Client: My target is PurS, a subunit of bacterial phosphoribosylformylglycinamidine synthase: MRVRVLVRPKRGILDPQGEAVRSALPALGFEGVRSVRVGRLIELELESEAEVEAMCRRLLANPTTEEYEWEVVG

The starting binder is an antibody Fv: VH: QVQLVQSGAEVKKPGASVKVSCKASGYTFTDYRIHWVRQAPGQGLEWMGYINPNTGKTKYNEKFKGKATMTSDTSASTAYMELSSLRSDDTAVYYCARMDIWGPYGMDYWGQGTTVTVSS VL: DIVMTQSPSTLSASVGDRVTITCKASQSILTVLAWYQQKPGKAPKLLISDASTLQSGVPSRFSGSGSGTEFTLTISSLQPDDFATYFCQQKFVRHYTFGQGTKLEIK

This is the structural model for those sequences.
């Protein structure tokens, strides 16, 4: 099966890549962007979803600074 | 203020169908999965499934596959659950509840429940 | 499926008592467990998420603990408002399951 995991910084955590994108957008003519948050997509191919939650908590995300979402997609 | 308001009570005959609505307000509808939970008279809570309104993806408890169909209308911030081929043992209160797509949070807001009664 | 078993099924206690309700999972769920309170005729109310995180607005006399397969909900000093049925729920896998419930009766 295929599992899609999304990981992003928690609200209030420093996100230098998100801030760099946010500050550059007006110079390119894009106005009204209030915030940008940059995360990562992790695609897993595995036999079972049974341990995905454990994978997220122990490795795929930093539980102190990041939040995650996962779903079986195939 | 977060609110989930469900459609009113329904009385149906066996073999009919019913569509229960759950209108959300006070939050970004697509940031939360909408879950449906059944409670038969005098019984505990039974998870039926969810819809992710952002993707349209659904997951059903195997017991309710073919019985329940979960949909959503993002423009109306409303989730729906249709129950088909109703039987007397489908008599229950049906709740909608939201759960944050992001993080380990629980079902933090619930609708008031919709009583569906199936009798001849 | 992960089976959640609560004990006891019914609990009678007096105002001021310390009350403990237990929830056991059929396999490890780490800390991915929530507790709910339900009063007659009302929708359930979230008390605790992630085994021990108290929901905003929930009185501090409620606490949760545990990890792996065994979890407890504790009410440190029982109040009349705490008469209800309590449910645990695992969210470790996407087939979310509830415990069968514990009815708390106040003498």
């Amino acid at each position: 099966m295929r599992v899609r995991v999304l990981v992003r910084p928690k609200r209030g955590i420093l996100d230098p890549q998100g801030e760099a994108v946010r500050s550059a957008l007006p110079a390119l003519g894009f106005e009204g962007v209030r915030s940008v948050r940059v995360g990562r997509l992790i695609e897993l191919e595995l036999e079972s979803e049974a341990e995905v939650e454990a994978m997220c908590r122990r490795l795929l995300a930093n539980p102190t600074t990041e939040e995650y979402e996962w779903e079986v997609v195939g | 203020q977060v609110q989930l308001v469900q459609s009113g009570a329904e009385v149906k005959k066996p073999g009919a169908s019913v569509k229960v609505s759950c209108k959300a307000s006070g939050y970004t509808f697509t940031d939360y999965r909408i879950h449906w939970v059944r409670q038969a008279p005098g019984q505990g809570l039974e998870w039926m499934g969810y819809i992710n309104p952002n993707t349209g993806k659904t997951k059903y408890n195997e017991k309710f596959k073919g019985k329940a169909t979960m949909t959503s209308d993002t423009s109306a911030s409303t989730a729906y659950m249709e129950l088909s081929s109703l039987r007397s043992d489908d008599t229950a209160v049906y709740y909608c509840a939201r759960m944050d797509i992001w993080g380990p949070y629980g079902m933090d807001y619930w609708g008031q429940g919709t009583t569906v009664t199936v009798s001849s | 499926d992960i089976v959640m078993t609560q004990s006891p099924s019914t609990l009678s206690a007096s105002v001021g008592d310390r009350v403990t309700i237990t929830c056991k999972a059929s396999q490890s769920i780490l800390t991915v467990l929530a507790w709910y309170q339900q009063k007659p005729g009302k929708a359930p109310k979230l008390l605790i998420s992630d085994a021990s995180t108290l929901q905003s607005g929930v009185p501090s006399r409620f606490s949760g603990s545990g990890s792996g397969t065994e979890f407890t909900l504790t009410i440190s000093s029982l109040q009349p408002d705490d008469f209800a049925t309590y449910f645990c729920q695992q969210k470790f896998v996407r087939h979310y399951t509830f415990g069968q419930g514990t009815k708390l009766e106040i003498k």

Where does it sit?

Consultant: It lies against an acidic target strand, E67 to V73, the neighboring strand around L6 and R8, and a helix bearing E53, A54, R57 and R58. Numbering is sequential along each chain, with no antibody scheme. All structures and outcomes here are computed, not measured.

Client: What does heavy-chain I101→R do in the first trial?

Consultant: It gives a predicted gain and becomes the baseline, the design that new mutations build on. In CDR-H3, isoleucine only rests against target E69, while arginine also forms a salt bridge with it. That pairing probably helps, although heavy-chain R33 loses its own bridge to E69.

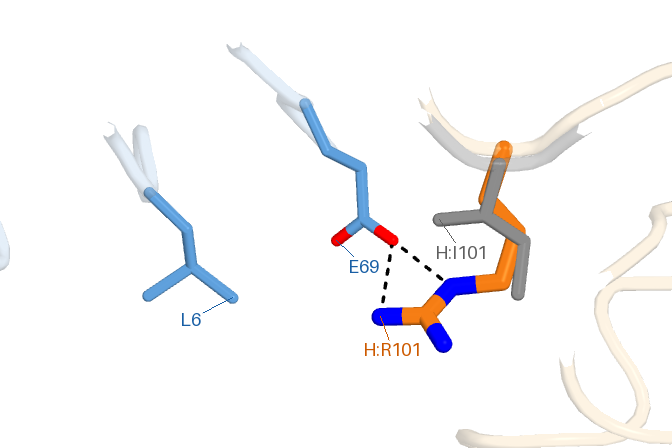
Heavy-chain I101→R, with the old side chain gray, the new one orange, and target L6 and E69 blue. Here and below, any dashes link polar atoms that lie close in one sampled model; the description keeps to bonds found in a majority of the models.

Client: And light-chain R94→L, in CDR-L3?

Consultant: It is predicted to be neutral, so arginine stays. Leucine still touches target W70 but gives up a hydrogen bond to its backbone and a salt bridge to target E71. New heavy-chain bonds to target E69 and E71 may compensate.

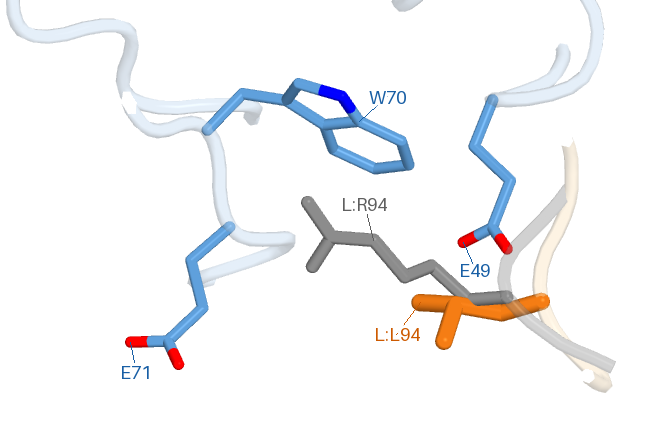
Light-chain R94→L with target E49, W70 and E71.

Client: How does heavy-chain W102→R fare?

Consultant: That is a predicted loss. This CDR-H3 tryptophan spans both strands, covering target L6, R8 and E67 to E69. Arginine forms a salt bridge with E67, but abandons L6, R8 and Y68 and comes near target R11 and R37. Reduced packing and charge repulsion may both contribute.

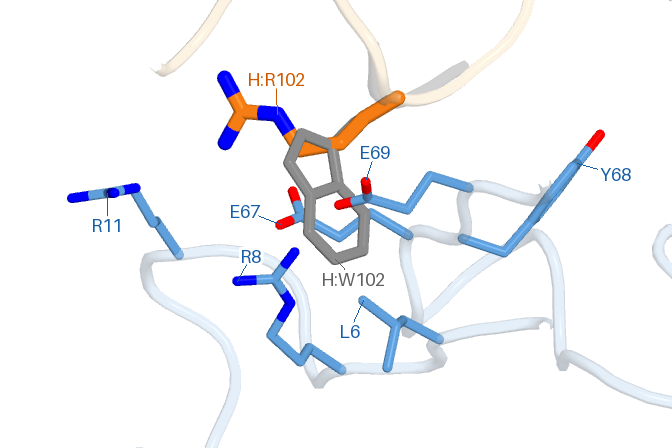
Heavy-chain W102→R with target L6, R8, R11 and E67 to E69.

Client: What about light-chain L30→E?

Consultant: The mutation is predicted to be beneficial and joins the baseline. Leucine in CDR-L1 leans on target A54 and R57, whereas glutamate makes salt bridges with R57 and R58. An acid seems a better match for this basic part of the helix.

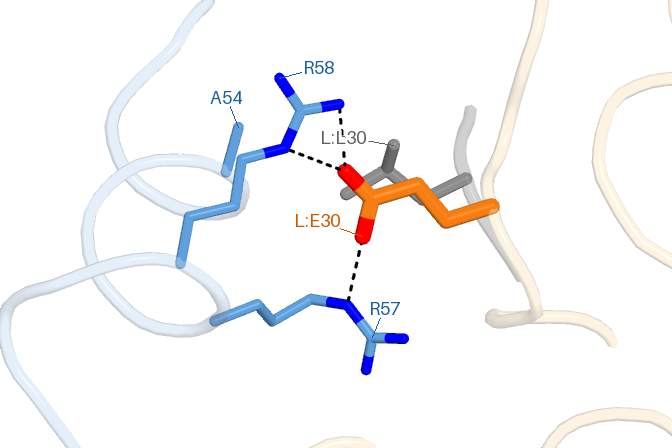
Light-chain L30→E with target A54, R57 and R58.

Client: What happens with heavy-chain W102→M?

Consultant: It is predicted to be deleterious. Methionine keeps target R8 and E67 to E69 but misses L6 and V7, which tryptophan reaches in this baseline. With no charge introduced, the result suggests that the broad ring itself matters.

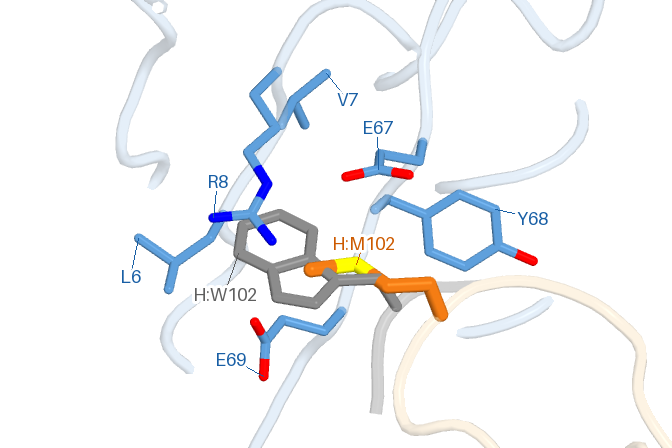
Heavy-chain W102→M with target L6 to R8 and E67 to E69.

Client: And heavy-chain W102→Y/G103→M together?

Consultant: The pair brings a predicted loss. Tyrosine retains tryptophan's partners except target V7. Methionine preserves glycine's backbone hydrogen bond with target Y68 and adds packing there, while heavy-chain Y50 loses contact with target E71. This trial cannot assign the cost to either mutation.

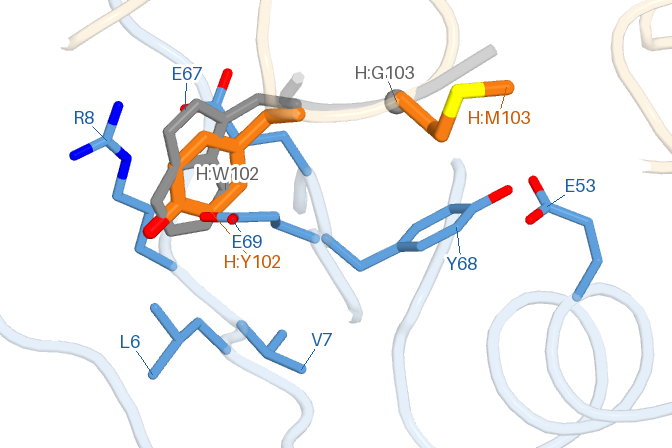
Heavy-chain W102→Y/G103→M with target L6 to R8, E53 and E67 to E69.

Client: What does heavy-chain G103→L do alone?

Consultant: A loss is predicted, so glycine remains. The backbone bond to target Y68 survives, and leucine adds contact with that residue, so the contacts do not explain the result. Perhaps CDR-H3 needs glycine's small size or backbone freedom.

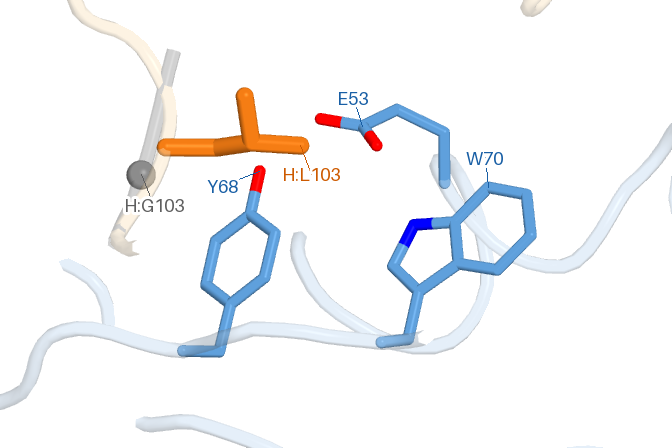
Heavy-chain G103→L with target E53, Y68 and W70.

Client: How about heavy-chain K57→I, in CDR-H2?

Consultant: This is a predicted gain, and it is carried forward. Lysine lies against target E71 and V73 without forming a salt bridge. Isoleucine touches just E71, and heavy-chain P104 now meets target Y68. A compact nonpolar side chain may suit a spot where the charge goes unpaired, though the contacts offer no clear cause.

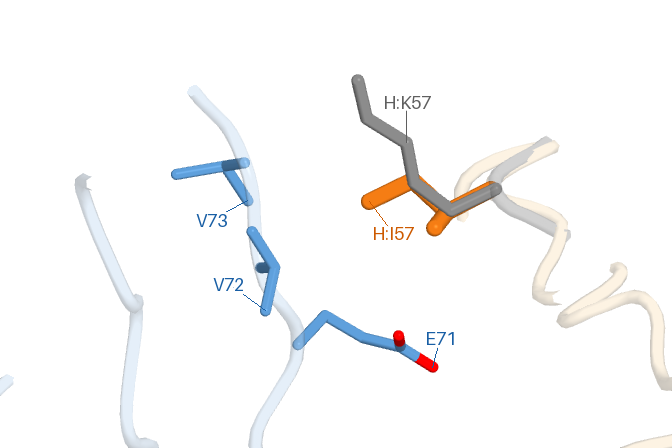
Heavy-chain K57→I with target E71, V72 and V73.

Client: What comes of light-chain D50→W, in CDR-L2?

Consultant: Little change is predicted, and the baseline keeps aspartate. Tryptophan replaces a salt bridge to target R57 with packing against the same residue, apparently an even trade.

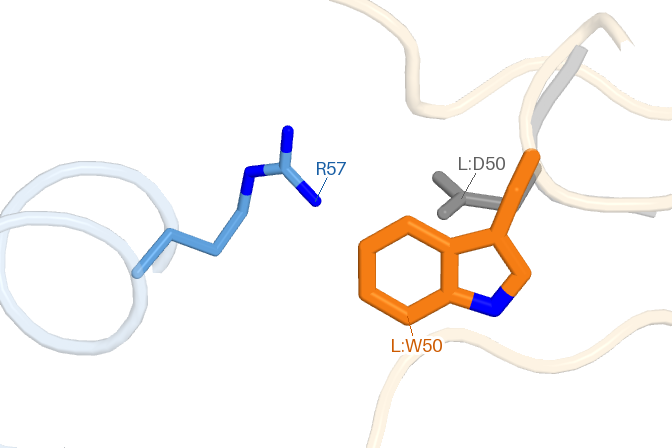
Light-chain D50→W with target R57.

Client: And heavy-chain K59→S?

Consultant: It is predicted to be neutral, so lysine stays. Serine loses this CDR-H2 position's salt bridge to target loop residue E49 and finds no lasting partner. Either the bridge contributes little or shifts elsewhere offset its removal.

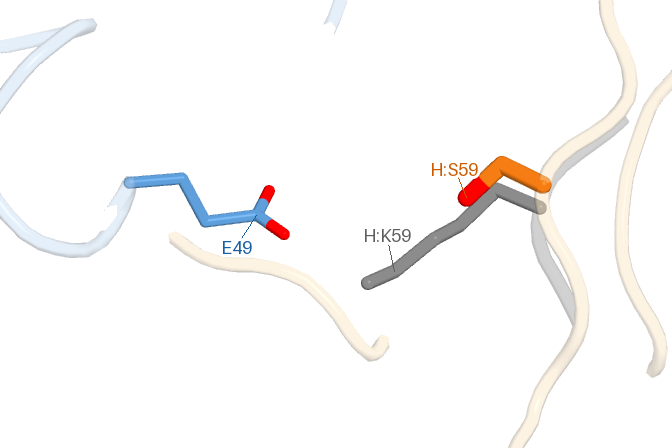
Heavy-chain K59→S with target E49.

Client: What about light-chain V93→I?

Consultant: The prediction is essentially unchanged, and valine is retained. In CDR-L3 it only grazes target A50. The larger isoleucine makes fuller contact, with no evident benefit.

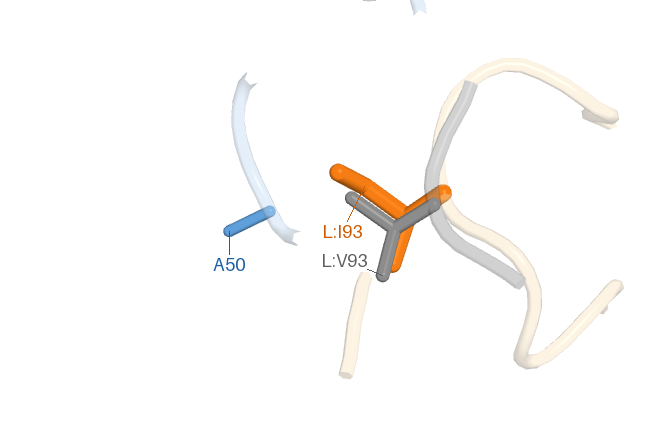
Light-chain V93→I with target A50.

Client: How does heavy-chain D100→Y/light-chain T31→D fare?

Consultant: Together they are predicted to be beneficial, and both enter the baseline. In CDR-L1, aspartate turns threonine's hydrogen bond with target R57 into a salt bridge, while light-chain D50 loses its bridge there. In CDR-H3, tyrosine brushes target R8 and E67, where aspartate has no stable contact. The new pairing could help, as could removing an acid near the acidic strand, but neither mutation is tested alone.

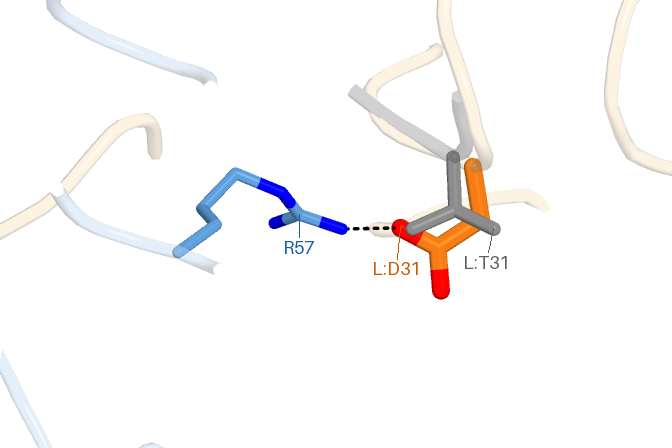
Light-chain T31→D with target R57.

Client: What does heavy-chain Y50→K do?

Consultant: It produces a large predicted loss. This CDR-H2 tyrosine rests against target E71 and hydrogen-bonds to it, while lysine holds no steady contact despite its complementary charge. The heavy-chain N52 bond to target E69 and the light-chain R94 bridge to E71 also disappear, suggesting that the ring helps organize its surroundings.

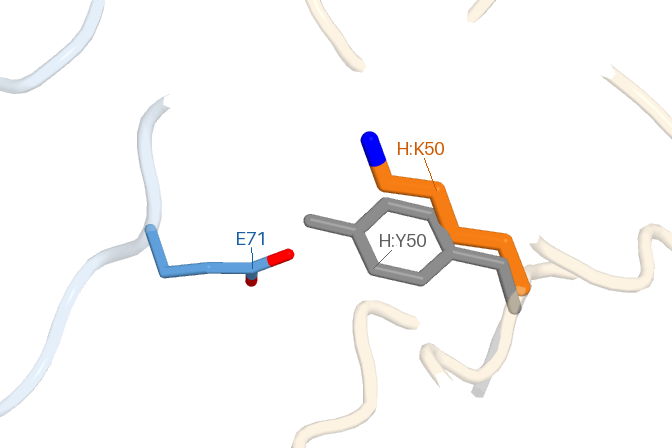
Heavy-chain Y50→K with target E71.

Client: And heavy-chain I57→L?

Consultant: That swap is predicted to be neutral, leaving isoleucine in place. Both isomers sit against target E71, so the exact branching seems unimportant.

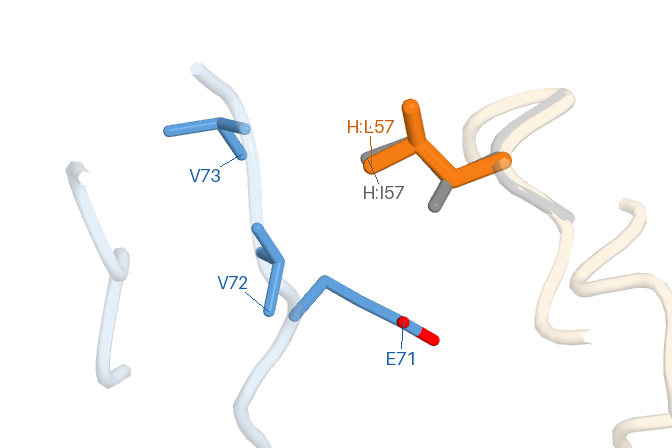
Heavy-chain I57→L with target E71, V72 and V73.

Client: What happens with heavy-chain R101→K/light-chain V93→W?

Consultant: The combination is predicted to be strongly deleterious. Lysine keeps the packing and salt bridge with target E69, and tryptophan presses on target A50, which valine only skims. However, heavy-chain R33 loses its bridge to E69, and heavy-chain Y50 lets go of target E71. That disruption may explain the outcome, and either mutation could cause it.

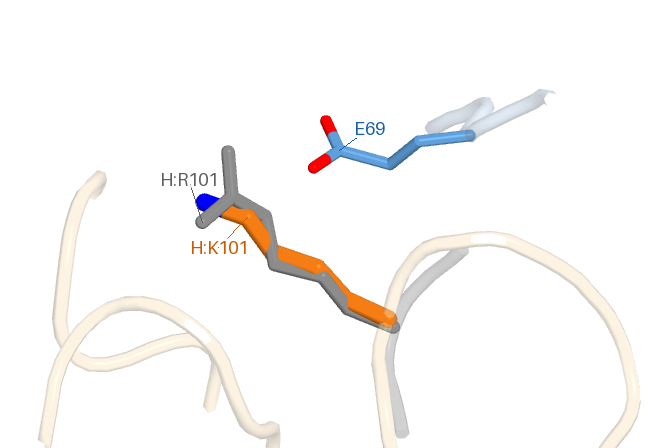
Heavy-chain R101→K with target E69.

Client: How about heavy-chain T55→Y, in CDR-H2?

Consultant: Neither gain nor loss is predicted, so threonine stays. It scarcely reaches target R4, whereas tyrosine lies against R4 and E69 and hydrogen-bonds to the latter. Heavy-chain R33 loses its bridge to E69, possibly cancelling the benefit.

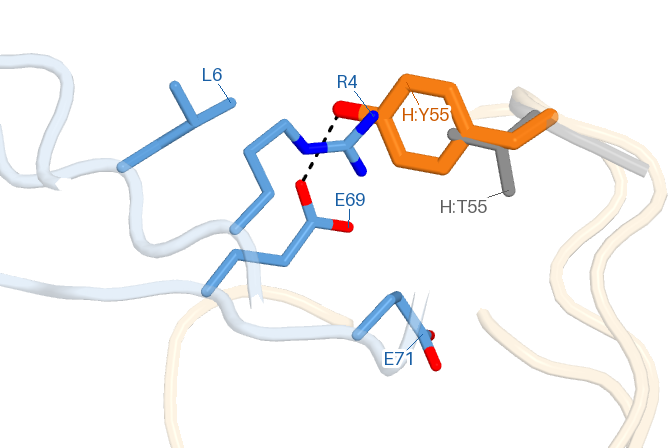
Heavy-chain T55→Y with target R4, L6, E69 and E71.

Client: And heavy-chain R101→Y?

Consultant: A large loss is predicted. Tyrosine still contacts target E69 but cannot form arginine's salt bridge, and heavy-chain N52 loses its hydrogen bond to E69 too. Since arginine also outranks isoleucine, packing alone appears to be a poor substitute here.

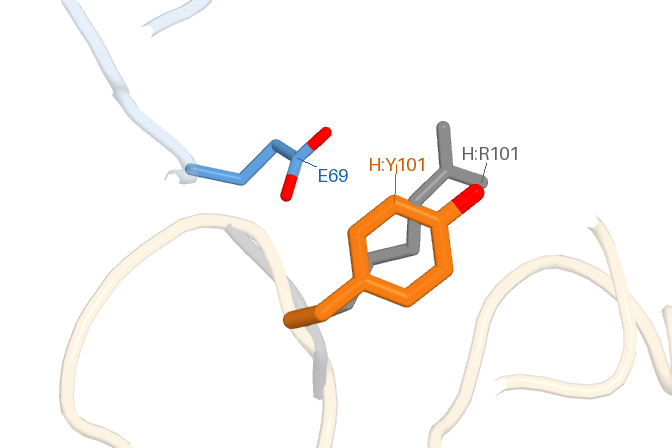
Heavy-chain R101→Y with target E69.

Client: Which design ranks highest overall?

Consultant: The one with heavy-chain K57→I/D100→Y/I101→R and light-chain L30→E/T31→D. It shows a large predicted gain over the start, with a confidently modelled interface: VH: QVQLVQSGAEVKKPGASVKVSCKASGYTFTDYRIHWVRQAPGQGLEWMGYINPNTGITKYNEKFKGKATMTSDTSASTAYMELSSLRSDDTAVYYCARMYRWGPYGMDYWGQGTTVTVSS VL: DIVMTQSPSTLSASVGDRVTITCKASQSIEDVLAWYQQKPGKAPKLLISDASTLQSGVPSRFSGSGSGTEFTLTISSLQPDDFATYFCQQKFVRHYTFGQGTKLEIK

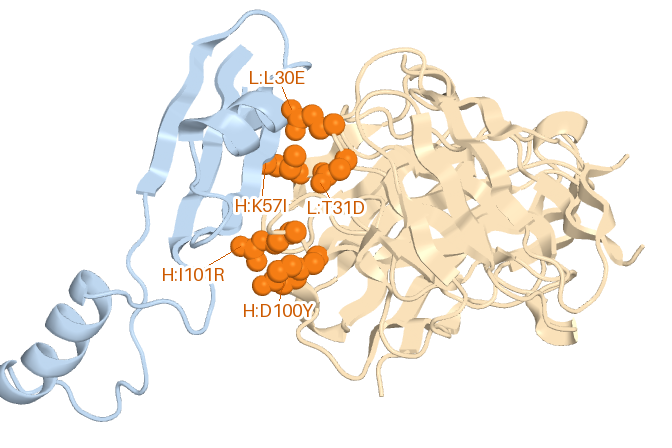
The whole final complex, with the target pale blue, the binder pale orange and side chains that differ from the start as orange spheres.

Client: So what does this target want from a binder?

Consultant: Along the acidic strand, the predictions favor well-placed arginines and hydrogen-bond donors: heavy-chain R33, Y50, N52 and R101 around target E69 and E71. They also favor a broad tryptophan at heavy-chain 102, glycine at 103 against the target Y68 backbone, and isoleucine or leucine at heavy-chain 57. On the helix, they favor acids facing target R57, clearly at light-chain 30 and possibly at 31, with light-chain V32 and F92 packing alongside.

They argue against replacing heavy-chain W102, enlarging G103, putting an uncharged residue at 101, or trading Y50 for lysine on the strength of charge alone. Extra packing at heavy-chain 55 or light-chain 93 brings no predicted advantage.